The starting design, an 80-residue minibinder, sat with one strand and two helices against a loop-rich face of its target, a DUF4087 domain-containing protein from Alphaproteobacteria.

Target: MPGLSILFFLLASPLETRCGWLDNPSPANWWLTDRDGEWVLMLQGAHDRNGFIDAPWDTGAGDWVETNGSYGYGCGCFIGSVDPATGWATSVIRVQPLPLAQCRQDPALPPR

Starting binder: MKERLVPGKVEVDLTDKDGEEYTVTQKSNFLVPDDKTPEEMLEDLKDGIREVLEISEDIEDFRKRLKNFLGPNAKFEITR

Predicted complex (target, then binder):
């Protein structure tokens, strides 16, 4: 019964909200670092057709720290799903910018 | 992943579904993965920009989506 067990396990994977450091250090490179690790949203235009290109951003841009011209990082969440085996986001429904303080004050995140 | 920032330029000629031609240009420091050459990285990036155009409804939608793709504060040009 291996095939049925695998299918049942996959069907129990709901949408999640993951919050942390939202990185865009260079063109077309995006990931989010939360307490569980780094989740790739996009790498160099290579994408897993996860919806990131289409995803709406909630109101306004959050605070942003520039590290490479206008590129850098901020704090934010995405709503979607991930594959822990690959480290990729498998769906991205929405991105939510947050104030930097929210990530800076979170002890579960690496300091920045 | 080990990466390096390399100064460069992406320049891609595009044709939309109505036959209108555009060029997207961006100068930046680009992140080049250790397992790719800068040329391979730029080709991947161009393919991504082409896909953004394919899913866009019109030029204004393309501009909006391209900002999300390249970065919300990205400085790029779309010229005809």

All structures and binding effects here were computed, not measured. The binder's second strand made backbone hydrogen bonds from N29 to target N68 and from L31 to target Q44, while Q26, S28 and F30 gathered around target P27. The first helix reached target Q44, H47 and I53. From the second helix, F69 lay against target A28, M42, G45 and I53, and R65 formed a salt bridge with target D54. Throughout, residues not marked as the target's are the binder's.

The first variant, P72K, scored above the starting design and became the incumbent. In the loop after the second helix, proline had touched only target W30, whereas lysine reached target W57 too. Its long aliphatic stem and positive tip both suit aromatic rings, which may explain the gain.

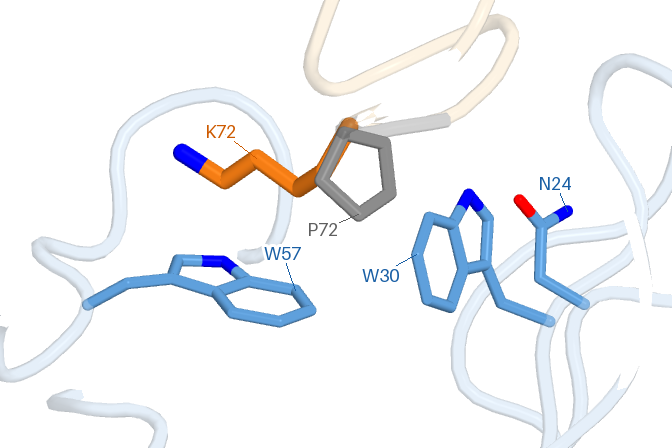
P72K beside target N24, W30 and W57, with the old side chain gray, the new one orange and target residues blue. These views use one predicted model apiece and draw its polar contacts as dashes; the text counts only contacts that most of the models share.

L5D+M41L was predicted to bind worse and was dropped. Aspartate on the first strand gave up leucine's contact with target N68. In the first helix, L41 stayed against target Q44 and gained a backbone hydrogen bond to it, but L31 lost its own. Either edit could have been responsible.

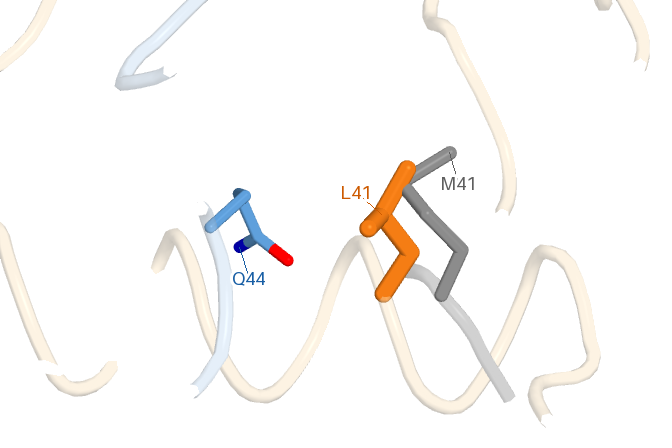
M41L beside target Q44.

F69W scored below the incumbent. Tryptophan kept the contacts with target A28 and M42 and added target I53, while neighbouring L70 switched its backbone hydrogen bond from target Y71 to N24. The larger ring may have nudged the helix out of its preferred seat.

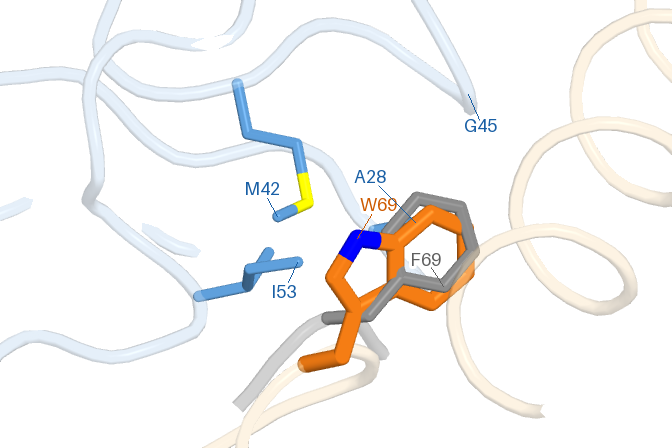
F69W among target A28, M42, G45 and I53.

F69M was predicted to be beneficial and was carried forward. Methionine covered target G45 and I53 as well as A28 and M42, although K72 left both tryptophans and E51 lost its hydrogen bond to target H47. A flexible hydrophobic chain probably follows this patch better than a rigid ring.

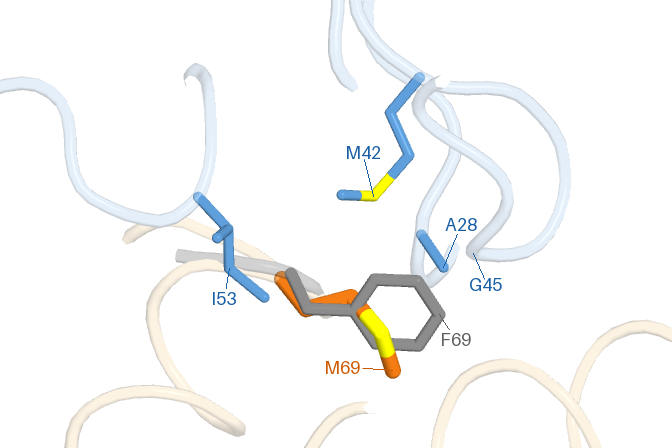
F69M among target A28, M42, G45 and I53.

L31M was predicted to be neutral and was not kept. This strand position traded packing against target W31 for target N29, and K72 regained the tryptophans. The backbone bond to target Q44 survived, and may matter more than where the side chain rests.

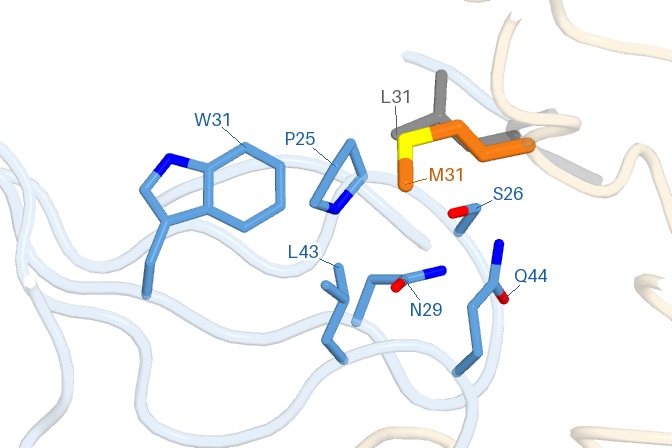
L31M with target S26, N29, W31 and Q44.

A74V scored level with the incumbent, which stayed. Valine turned a glancing loop contact into packing against target Y71, and K72 again met the tryptophans, but the added contact brought no computed advantage.

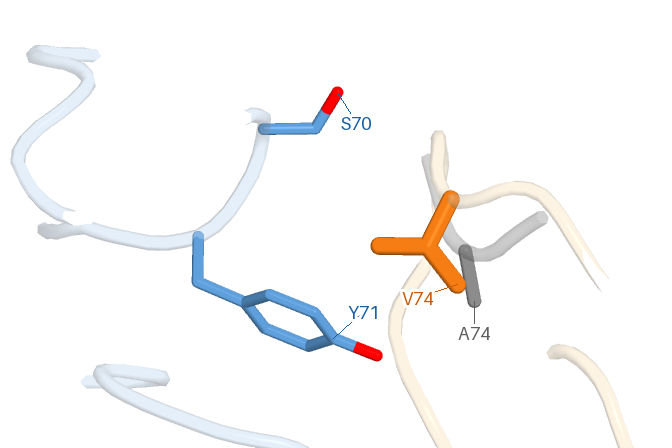
A74V beside target S70 and Y71.

L5S+Q26L+P33T made no appreciable difference to the score and was set aside. S5 let go of target N68. On the second strand, L26 still rested on target P27 but could not hydrogen-bond to target Y71, while T33 gained a bond to target Q44. Losses and gains may have cancelled.

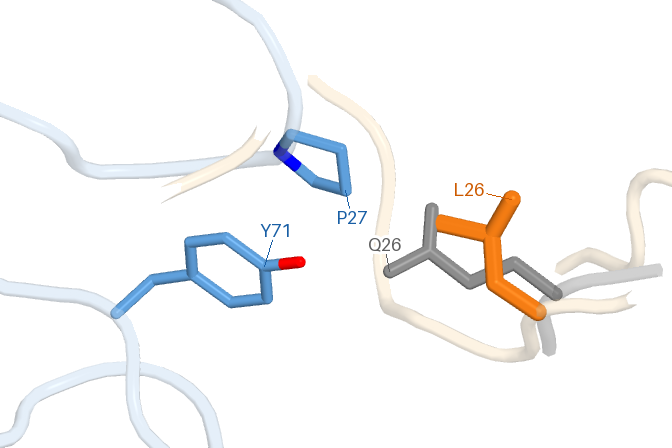
Q26L beside target P27 and Y71.

L5T+G48Q was predicted to bind better and became the incumbent. Glycine in the first helix had only grazed target G45. Glutamine spanned the gap, hydrogen-bonding to the backbone of target L43, G45 and A46 and lying against target Q44 and G45, while E51 recovered target H47. An amide is a good partner for exposed loop backbone, and T5 lost contact with target N68, so Q48 is the likelier contributor, though it was not tested alone.

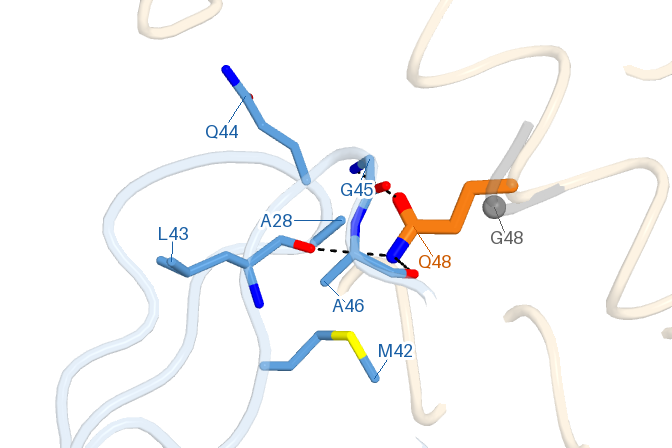
G48Q with target L43, Q44, G45 and A46.

M69K was predicted to be strongly deleterious. Lysine touched target M42 and I53 as methionine had and kept the backbone bond to target W30, although nearby contacts shifted. The likely cost was taking a charge out of water and pressing it onto a hydrophobic patch.

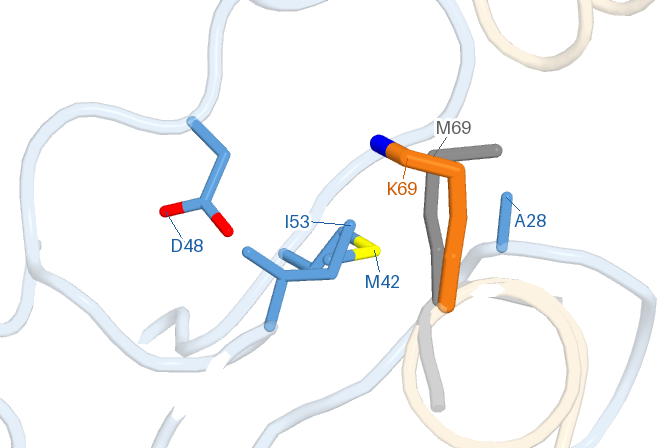
M69K among target A28, M42, D48 and I53.

D13N+N29I+I55E was superior by the score, and all three edits were kept. On the second strand, I29 lost asparagine's side-chain hydrogen bond to target N68 but retained the backbone bond and packing, and S28 picked up a bond to that same residue. Neither N13 on the first strand nor E55 in the first helix held a lasting target contact. Isoleucine's preference for strands may have helped, but the contacts do not single out an edit.

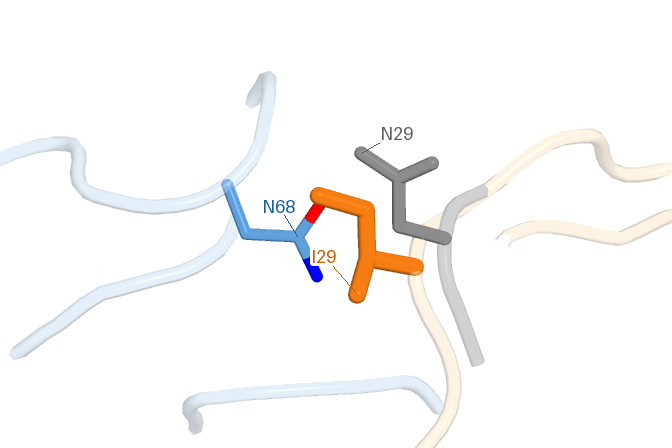
N29I beside target N68.

S28P+L31P+N68A scored far below the incumbent. P28 lost serine's contacts with target P27 and N68, and P31 lay against target S26 and N68 without the backbone bond to target Q44. In the second helix, A68 lost the hydrogen bond to the backbone of target I53. Proline lacks an amide hydrogen and restricts the backbone, so two in one strand probably distorted it.

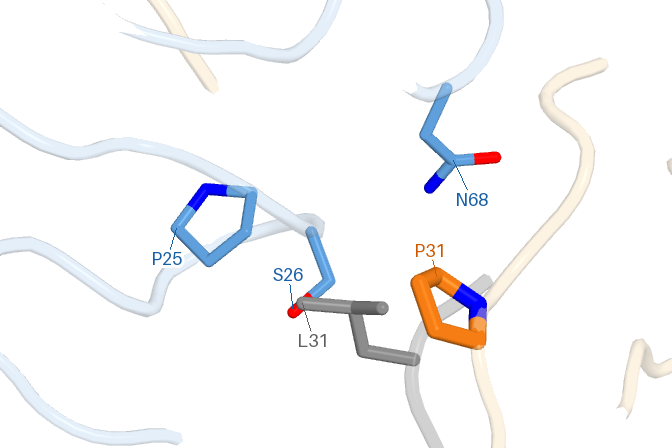
L31P with target P25, S26 and N68, the old binder superimposed on the new pose.

N68S was predicted to be neutral, leaving the incumbent in place. Serine still touched target I53 but no longer bonded to its backbone. That bond therefore seemed dispensable, which points further toward the prolines in the preceding variant.

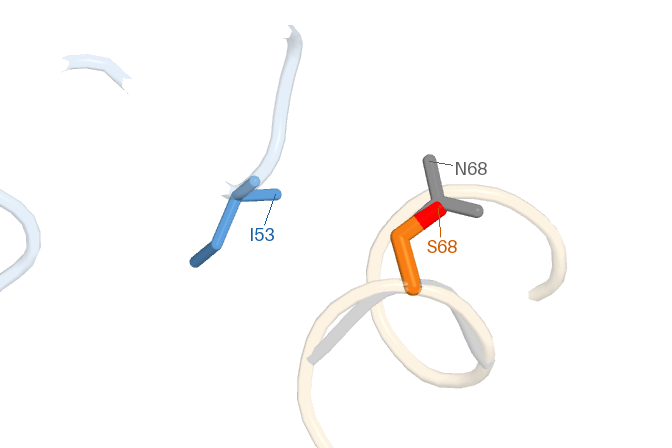
Binder edit N68S beside target I53.

S28R+N68D was predicted to bind far worse. The binder could not be placed reliably, so there were no new contacts to interpret. Arginine may have been too large for serine's place beside target P27, or aspartate unwelcome beside hydrophobic target I53, but both ideas are conjecture.

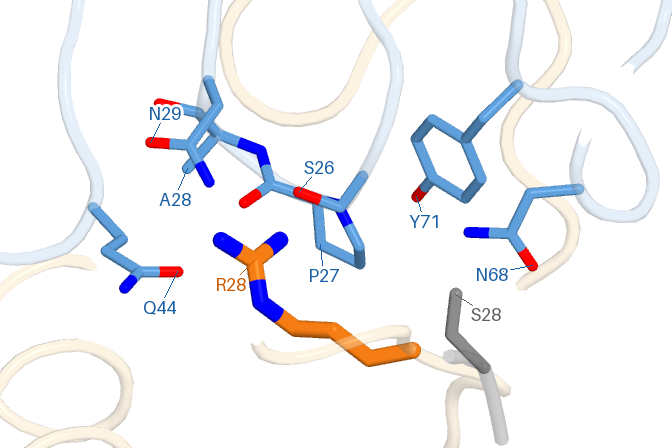
S28R with target P27, Q44, N68 and Y71, the variant superimposed on the earlier design's pose.

L70Y was far inferior by the score. At this second-helix position tyrosine still touched target P27, but the main-chain hydrogen bond with target A28 disappeared and K72 came off target W30. The bulky ring plausibly held the two backbones apart.

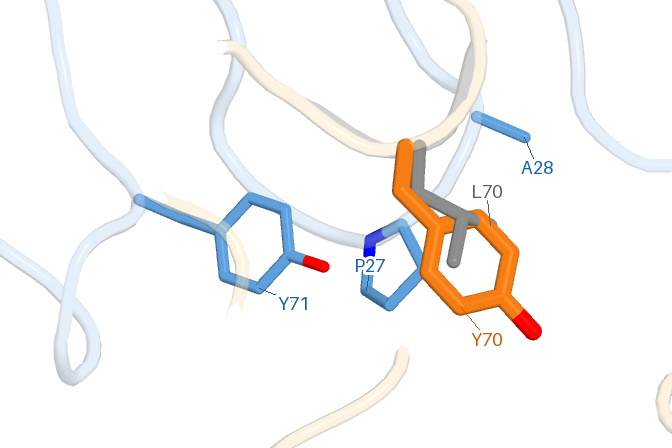
L70Y among target P27, A28 and Y71.

Q26K+L31M+L70F scored far below the incumbent. F70 lost the backbone bonds to target A28 and N24, and S28 and I29 loosened their hold on target N68. New packing by K26 on target Y71 and by M31 on target P25 and S26 did not compensate, nor did salt bridges from E51 and E55 to target R49. The resemblance to L70Y makes the ring a suspect.

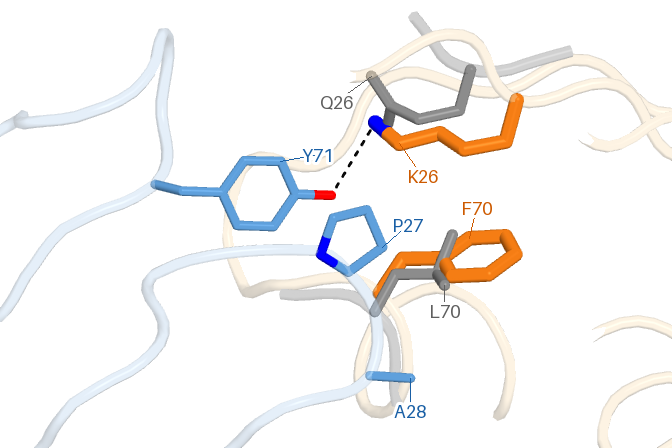
L70F and Q26K with target P27, A28 and Y71.

L31H+M69L+L70F was predicted to be deleterious. H31 kept the backbone bond to target Q44, L69 added target A28 to methionine's contacts, and F70 this time preserved the main-chain bond with target A28. Its survival fits the milder penalty, but the contacts do not explain the loss itself.

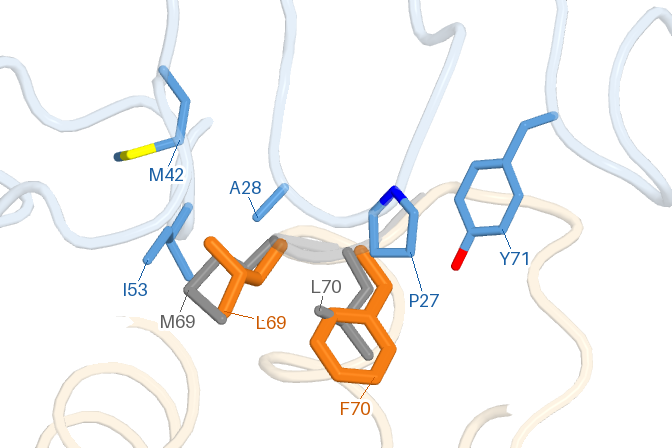
L70F and M69L with target P27, A28, M42, I53 and Y71.

I29N+Q48G, which restored two starting residues, was predicted to bind worse. N29 regained its side-chain bond to target N68 as S28 lost its own. Glycine surrendered the bonds to target L43, G45 and A46, and E51 left target H47. This supports a role for Q48 without separating it from I29.

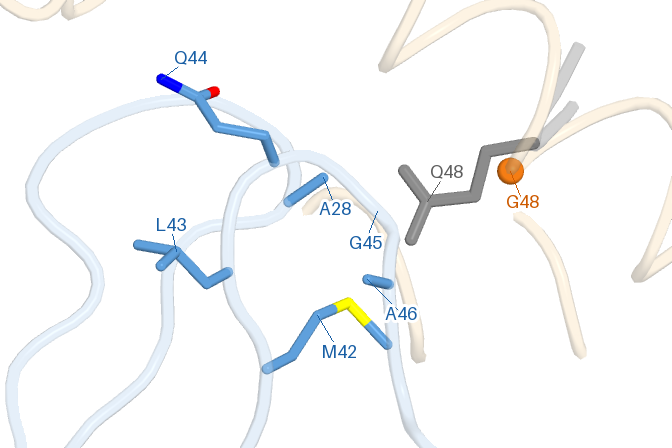
Q48G with target L43, Q44, G45 and A46.

I29V+M69V scored below the incumbent. V29 made the same contacts as isoleucine, though S28 lost its bond to target N68. V69 gained packing and a main-chain bond with target A28 but no longer reached target M42. Valine's short reach and poor fit in helices may have counted, although the edits were not separated.

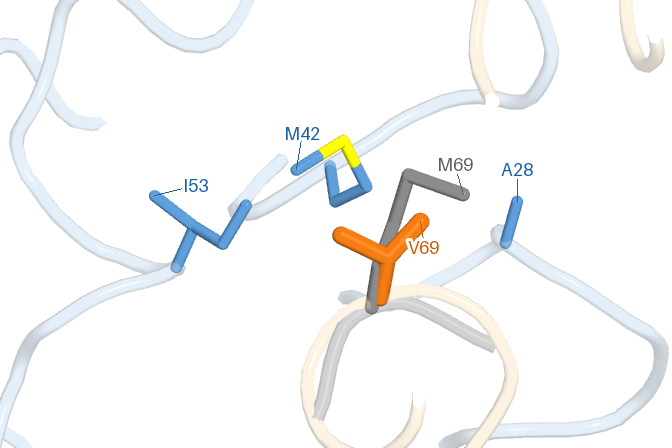
M69V among target A28, M42 and I53.

The best design overall carried L5T+D13N+N29I+G48Q+I55E+F69M+P72K. It scored far above the start, and its interface was predicted with confidence.

Final binder: MKERTVPGKVEVNLTDKDGEEYTVTQKSIFLVPDDKTPEEMLEDLKDQIREVLEESEDIEDFRKRLKNMLGKNAKFEITR

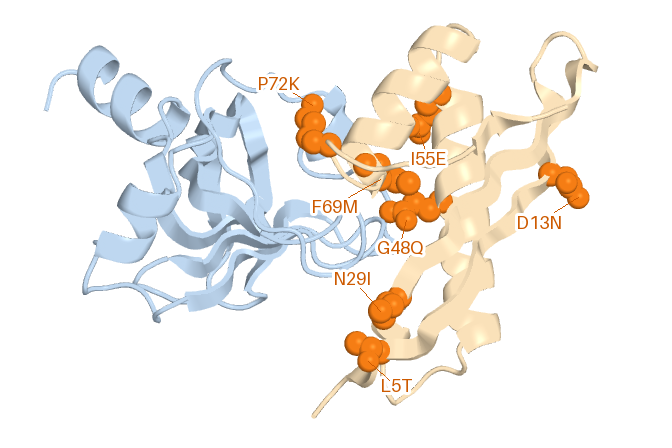
The whole final complex, with the target pale blue, the binder pale orange and side chains that differ from the start as orange spheres.

Against this target, the predictions favor an undistorted strand whose positions 29 and 31 make backbone bonds to target N68 and Q44, with a small residue such as S28 joining F30 at target P27. They favor flexible, hydrophobic methionine at 69 against target M42 and I53, and leucine at 70, where the main chain meets target A28. Lysine at 72, beside target W30 and W57, is preferred to proline. Glutamine at 48, reaching the backbone of target L43, G45 and A46, and isoleucine at 29 also appear favorable, though only from combined edits. There is some latitude for methionine at 31, serine at 68 and valine at 74. The predictions disfavor lysine or tryptophan at 69, aromatic rings at 70 and, most likely, prolines at 28 and 31, and they do not reward extra contacts for their own sake.